Designing a minibinder for exodeoxyribonuclease III

A loop phenylalanine, offering both an aromatic ring and a backbone for hydrogen bonding, marks this site on exodeoxyribonuclease III from Cyprininae. The binder is a 69-residue miniprotein.

Target sequence: MAINILSWNVNGLNSPVKRTKCLDYLKCKNVHLALIQESHLKAADVHRFQNRYFKVICSSSAANKTKGVLIVSKRNFDFSIIRSGGDTEGRITYAVGSVYNTKYAFVSVYAPTEGDPLFFQELLRLVVSLEDCLVVLGGDFNTVLDPQLDRSHVNFANLKLKKLKFLNQN

Starting binder: ERYALSAVVLLPRKPGVPLTEEQVAEGIRQAVERGIERSRRAAAAGATVEEGDQLKFVLTPESIRRLQQ

Modelled complex:
């Protein structure tokens, strides 16, 4: 059985109209599991991003209406959750569970834009701790990875990605 | 005004074998590089349309078997 996954930086869900449009889109595209970034929802408001077809299975929110990550599941999607968690800053949330006798960890990530080696270290430690499961991360990886571990073009790619909107307008 | 660097990272993993930090970092790096290349190809082809900062992915039994090898 195939699993339809969407990673989506929604850039704010405090508007009821926006929430309805996003949830309708998930249904239209037959999404089973959505990894959401930049919800801008405080913990007390996360429940508002649900309807009769979709539920929030885990989240992390900042103290204010910024950042925010969620994982949303179609209600009839047979995902047997074992545990979930995340950080306290609205940047990482995860759920560990089973689909069709295969154990997964699904992770929604919203990386800082200013380079934060502590964030990347925390993310790596989390993923390594996820024992005996297939790990699927969906996210916005704006931030330069730790320079000690990353000798690739990602540092320059973050700067180039800020210019991609300019290039796409040609 | 934000330019998304969205990626879906699928980490290869043999059953019973722990992942290392290096494996995780490399998996993230590769997925980000694929996202950059997709963006370059779209720009070169003149594509300007975006579905926002979305990345759809389908896990199939075949892809799962490959990841566990």
């Amino acid at each position: 059985m195939a699993i339809n996954i969407l990673s989506w930086n929604v850039n704010g869900l405090n508007s009821p109209v926006k929430r309805t449009k996003c949830l309708d889109y998930l249904k239209c595209k037959n999404v089973h599991l959505a990894l959401i970034q930049e919800s801008h929802l405080k913990a007390a408001d996360v429940h508002r991003f649900q309807n009769r077809y979709f539920k929030v299975i885990c989240s992390s929110s900042a103290a204010n209406k910024t950042k925010g990550v969620l994982i949303v599941s179609k209600r009839n999607f047979d995902f047997s959750i074992i545990r979930s968690g995340g950080d306290t800053e609205g940047r990482i949330t995860y759920a560990v569970g089973s689909v069709y006798n295969t154990k997964y960890a699904f992770v929604s990530v919203y990386a800082p834009t200013e380079g934060d080696p502590l964030f990347f270290q925390e993310l790596l430690r989390l993923v390594v701790s996820l024992e005996d499961c297939l790990v699927v991360l969906g996210g916005d990886f704006n931030t330069v990875l730790d320079p000690q571990l990353d000798r690739s073009h990602v540092n320059f790619a973050n700067l180039k990605l800020k210019k991609l909107k300019f290039l796409n307008q040609n | 005004e934000r330019y998304a660097l969205s990626a879906v990272v699928l980490l290869p993993r043999k059953p019973g074998v722990p992942l290392t930090e290096e494996q995780v970092a490399e998996g993230i790096r590769q997925a980000v590089e694929r996202g950059i290349e997709r963006s370059r190809r779209a720009a070169a082809a003149g594509a300007t349309v975006e579905e926002g900062d979305q990345l759809k992915f389908v896990l199939t039994p075949e892809s799962i078997r490959r990841l566990q090898q």

That phenylalanine is F141. The binder's first strand pairs with target V135 to G139, its second strand pairs with target I3 to S7, and its first helix lies against target L124, V127 and F141. All structures and shifts in binding here are computed, not measured. Each step changes binder residues in the baseline, the best design so far.

1. What do V8I and V24I do to the binder's affinity for the target? Nothing meaningful; predicted affinity holds steady. On the first strand, I8 settles against target S7, which valine only grazed. On the first helix, I24 adds target V128 to L124 and V127, but binder A25 loses target L124. These small trades leave the baseline in place.

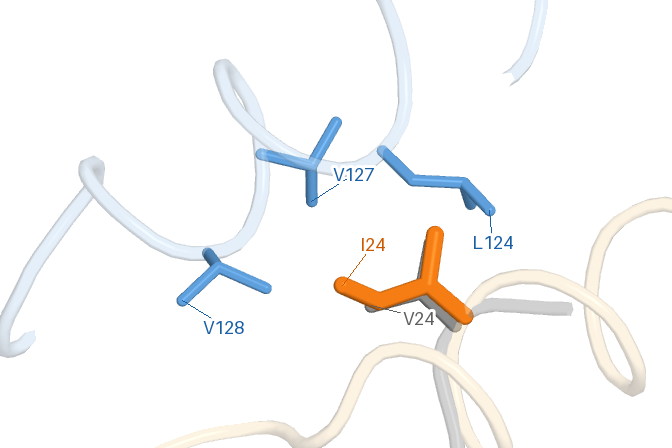
V24I beside target L124, V127 and V128, with the old side chain gray, the new one orange and target residues blue. Dashes in these pictures mark polar contacts in a single prediction; the discussion ignores those that don't recur across predictions.

2. What happens to binding when the binder carries L19N and L59M? It is predicted to deteriorate, so the baseline stays. On the second strand, M59 keeps the backbone bond to target I3 but loses leucine's packing against I3, I5 and Y104, and the binder shifts. Loop position 19 remains marginal. Flexible methionine may fit this hydrophobic patch poorly, though either change could be responsible.

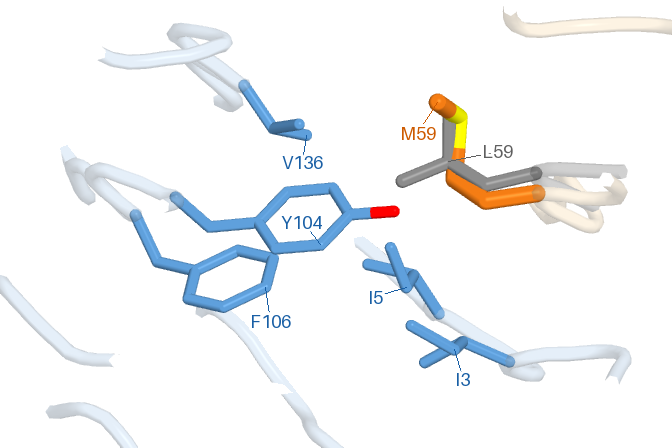
L59M among target I3, I5, Y104, F106 and V136.

3. What's the verdict on S6Q with S39R? Favourable: modelled binding improves, and this becomes the baseline. On the first strand, S6 only brushed target G139, whereas Q6 hydrogen-bonds to target S7 and Q37 and rests against S7. Helix position 39 has no lasting target contact either way. The reach of glutamine's amide is the likelier explanation, although it is not tested alone.

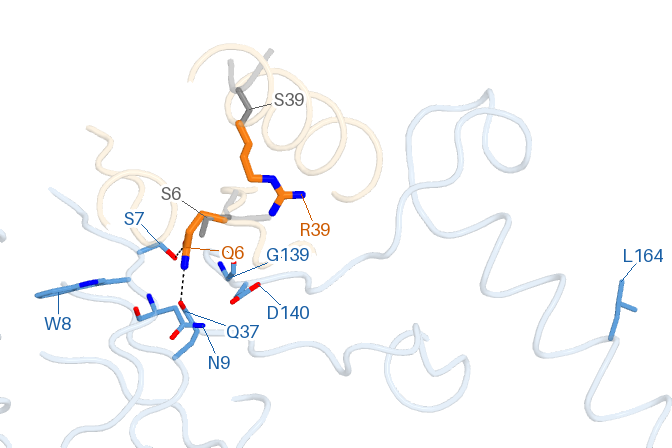
S6Q and S39R, with target residues including S7, Q37 and G139.

4. Which direction does affinity move with V9R and T60F? Sharply downward in the prediction, and both are dropped. Binder V9 pairs with the backbone of target L137 and packs against it, while loop residue T60 just skims target A2. The variant cannot be placed reliably, so its contacts are unknown. A charge beside hydrophobic L137 is a plausible cause.

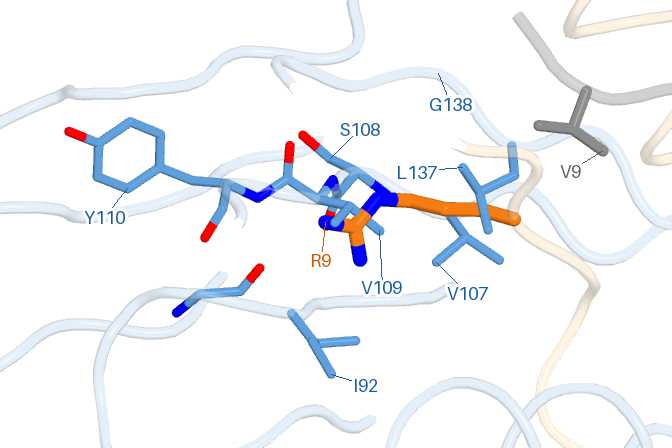
V9R laid onto the earlier design's pose, near target V107, V109, L137 and G138.

5. Would you keep the variant with R2K and A7S, or drop it? Either way; computed binding doesn't shift, so the baseline stands. Binder R2 has no settled contact in this baseline, and K2 only grazes target V144 and L145. Like alanine, binder S7 bonds to the backbone of target G139 and lies against F141, suggesting that either small residue fits.

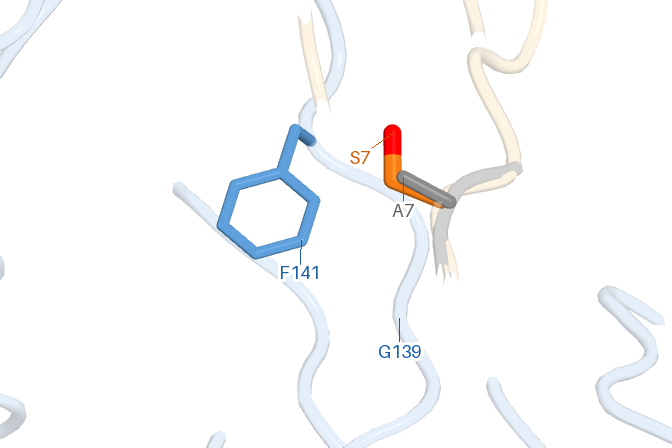
A7S beside target G139 and F141.

6. What do Y3R and V9L do to affinity? Nothing of note is predicted, and neither is carried forward. Loop position 3 stays at the fringe, near target N142. Binder L9 preserves both the backbone bond and the packing with target L137, so this strand position appears to have room for a slightly larger hydrophobic side chain.

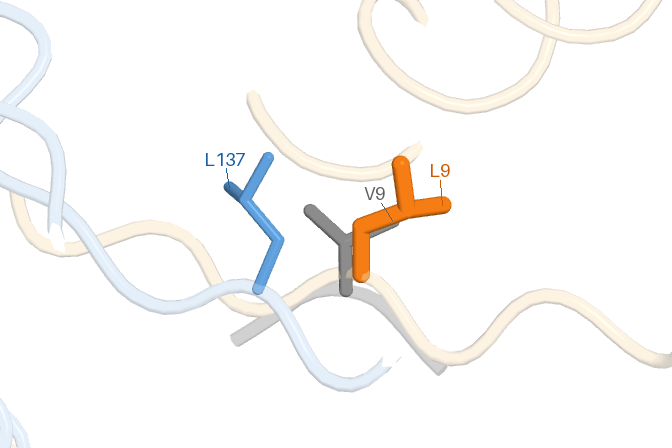
V9L against target L137.

7. What happens to binding with L5S and Q6I? It is expected to weaken, and the pair is set aside. Binder S5 hydrogen-bonds to target D140 but loses the backbone pairing with F141. Binder I6 gives up the bonds to target S7 and Q37, instead pairing with G139 and packing against L137 and F141. Binder A7 and V9 lose their backbone partners, suggesting that the strand slips out of register.

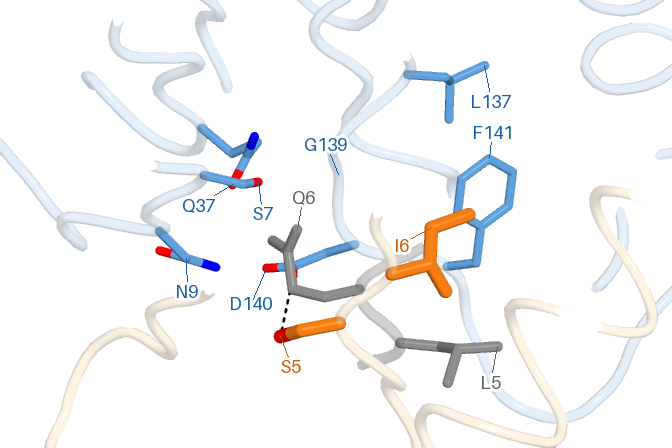
Q6I and L5S, with target S7, Q37, L137, G139, D140 and F141.

8. What's the verdict on R2P with L55V? Neutral: predicted binding is unchanged, as is the baseline. Neither arginine nor proline at loop position 2 holds on to the target. On the second strand, V55 keeps leucine's backbone bond to target S7, an interaction that probably does not need the longer side chain.

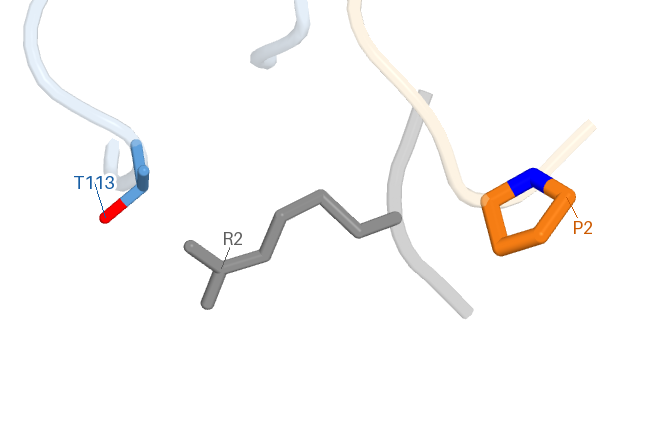
R2P with target T113.

9. Which direction does affinity move with V58I and L59V? Downward, by the computation, so neither is kept. Position 58 only skims target A2, I3 and N4 with either residue. Binder V59 retains the backbone bond to target I3 and the packing with I3 and I5, and even adds Y104 and V136. The contacts do not explain this loss.

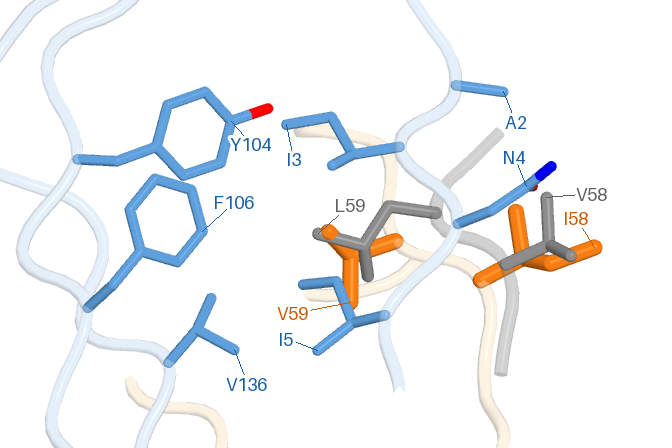
L59V and V58I near target A2, I3, N4, I5, Y104 and V136.

10. Would you keep or drop V8L with V9K? Drop it; predicted binding suffers badly. Binder L8 stays peripheral, but K9 loses both the backbone bond and the packing with target L137. The binder moves, and its L10 comes away from target V136. As in step 4, a positive charge at position 9 is the suspect, though again it comes with a second change.

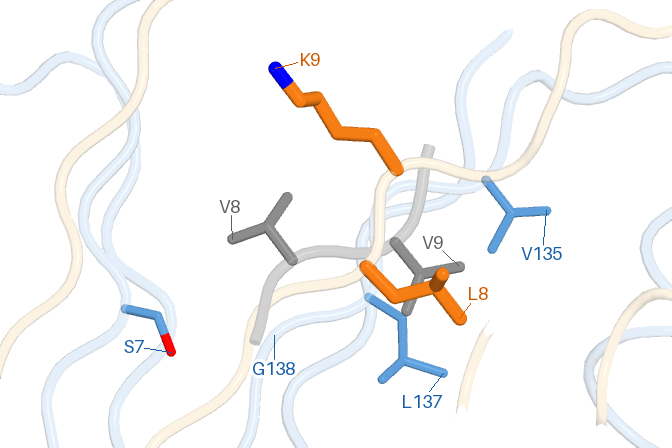
V8L and V9K beside target S7, V135, L137 and G138.

11. What do A4S and L19V do to affinity? In the model it holds steady, and the baseline remains. Both loop positions firm up previously faint contacts: S4 hydrogen-bonds to target D140, and V19 rests on target V128. However, binder L11 loses its packing with target V135, and binder R13 rearranges its hydrogen bonds, so gains and losses may cancel.

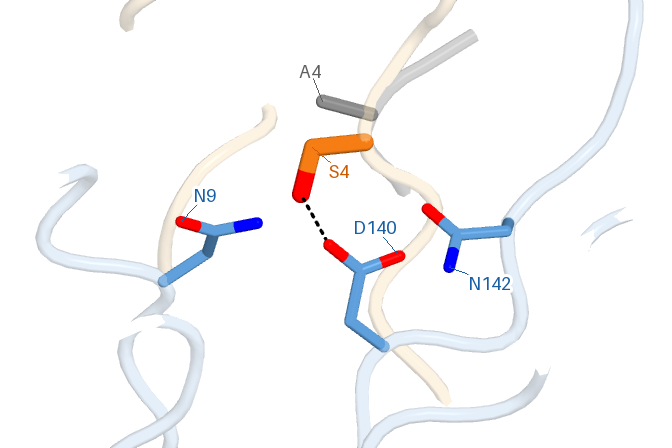
A4S near target N9, D140 and N142.

12. What happens to binding when the binder carries L11S and L55K? It is predicted to deteriorate greatly, and both are discarded. Binder K55 keeps the backbone bond to target S7, but S11 loses leucine's backbone bond and packing with target V135. The first strand slides, with binder Q6 and V8 now pairing with target G139 and L137. Serine may be too small and polar to anchor it.

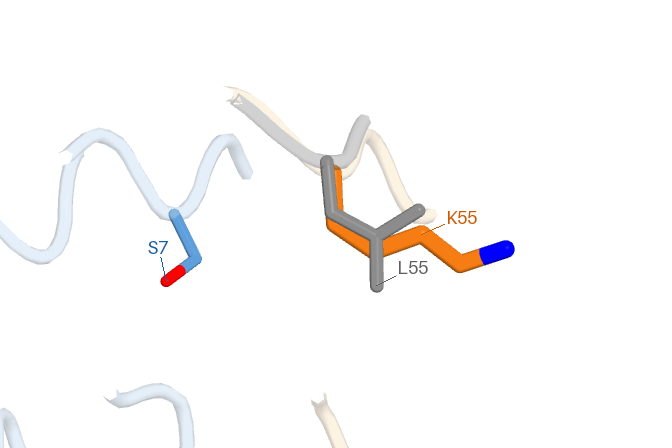
L55K beside target S7.

13. What's the verdict on L11H? Strongly unfavourable, with much weaker predicted binding, so leucine stays. Histidine lies against target L134 and abandons both contacts with V135, while binder Q6 again slides over to target G139. This single change shows that position 11 matters in its own right, probably because an aliphatic side chain against target V135 holds the strand in register.

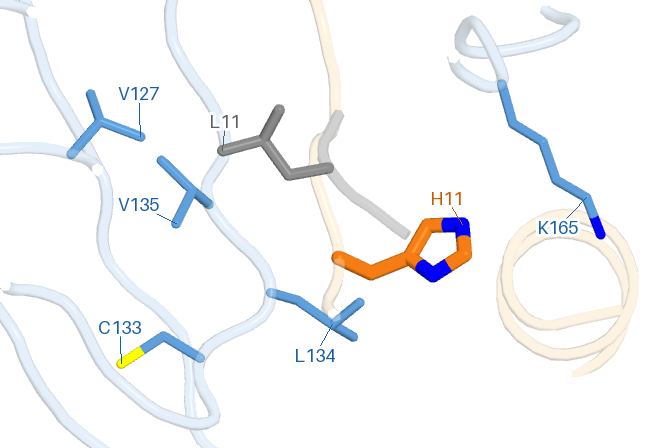
L11H among target V127, C133, L134 and V135.

14. Which direction does affinity move with D53N? Upward in the prediction, making this the baseline. Just before the second strand, N53 keeps aspartate's backbone bond to target N9 and now packs against that residue too. A neutral amide may sit there more easily than a carboxylate, which is costly to shield from water.

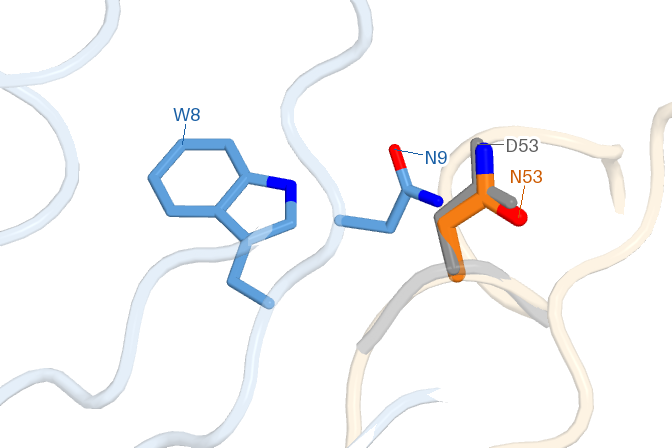
D53N beside target W8 and N9.

15. Would you keep the I64V variant or drop it? Either way; expected binding stays level, so the baseline keeps isoleucine. On the third helix, I64 leans on target Y104, whereas the shorter valine only brushes T102, Y104 and L134. The lost packing appears to contribute little.

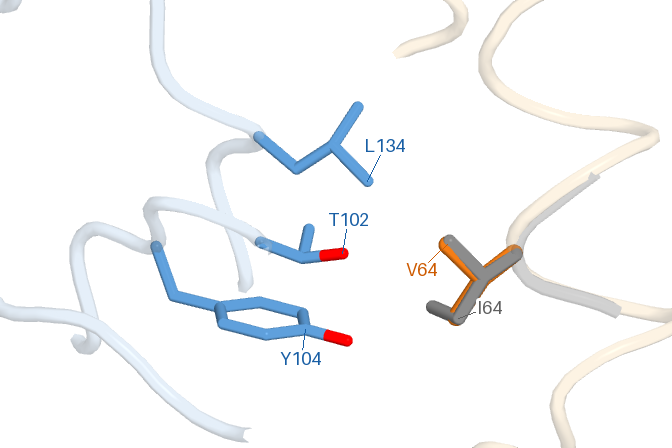
I64V near target T102, Y104 and L134.

16. What does I28L do to affinity? Predicted affinity hardly moves, and the change is not adopted. From the first helix, leucine keeps isoleucine's contact with target F141 and also reaches F120. This aromatic surface seems to accept either hydrophobic shape, with no clear reward for the extra contact.

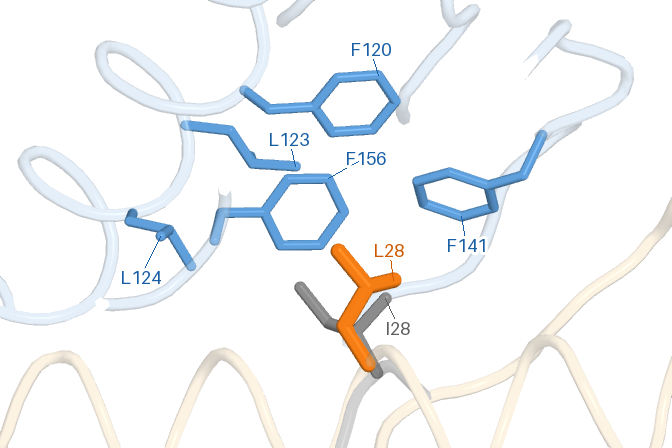
I28L among target F120, L123, L124 and F141.

17. What happens to binding with P61E? It stays level in the model, leaving the baseline as it is. On the third helix, proline's packing against target M1 gives way to a hydrogen bond from glutamate to the M1 backbone. This end of the target chain is probably accommodating enough for either interaction.

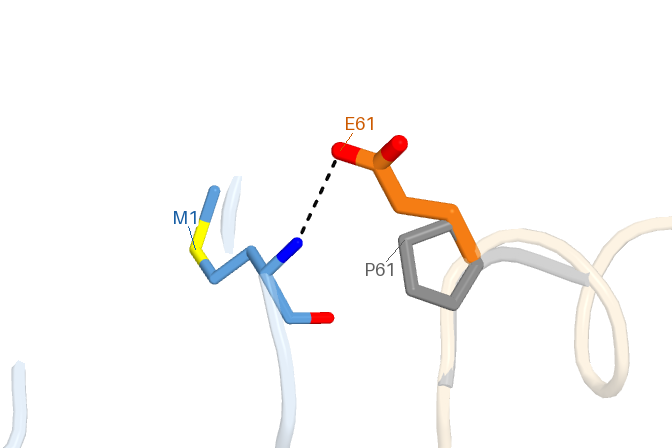
P61E beside target M1.

18. What's the verdict on G52I with I64V? Favourable: predicted binding improves, and both enter the baseline. Here V64 packs against target Y104 as isoleucine did, while position 52, in the second helix, has no lasting target contact before or after. Since I64V alone is neutral in step 15, G52I or the combination likely accounts for the gain. The contacts do not show why, though replacing flexible glycine might steady the binder.

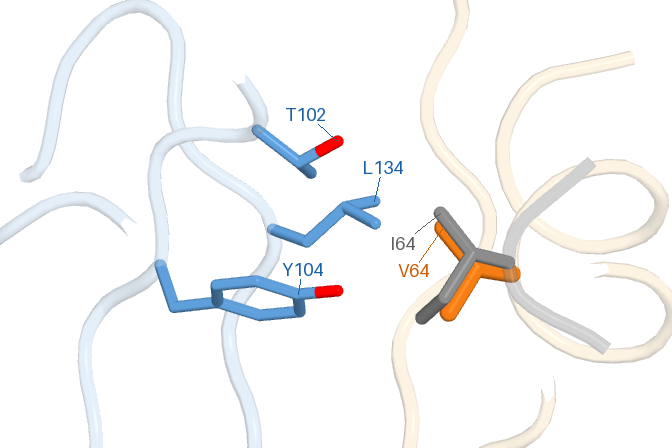
I64V with target T102, Y104 and L134.

The best design overall comes from step 18 and carries S6Q, S39R, G52I, D53N and I64V. It is predicted to bind far better than the starting design, with a confidently modelled interface.

Final binder: ERYALQAVVLLPRKPGVPLTEEQVAEGIRQAVERGIERRRRAAAAGATVEEINQLKFVLTPESVRRLQQ

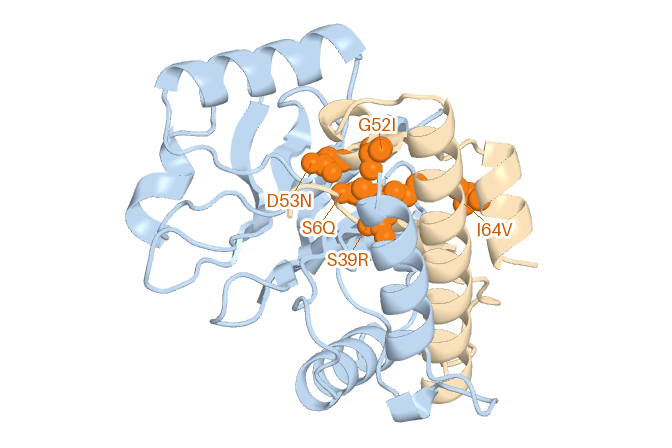
The whole final complex, with the target pale blue, the binder pale orange and side chains that differ from the start as orange spheres.

Against this target, the predictions favour two binder strands held in register by backbone hydrogen bonds. The first does best with a small residue at position 7 beside target F141, valine or leucine at 9 against target L137, and leucine at 11 against target V135. On the second, leucine at 59 suits the patch around target I3, I5 and Y104. Aliphatic residues at helix positions 24 and 28 cover target L124, V127 and F141, with some freedom of shape.

Neutral amides are favoured at the polar contacts: glutamine at binder position 6 for target S7 and Q37, and asparagine at 53 for target N9. Isoleucine at 52 appears to help indirectly. The predictions argue most strongly against a polar residue at 11 or a positive charge at 9. They also discourage L5S with Q6I, and methionine or valine at 59, although among these warnings only the one for position 11 rests on a change tested alone.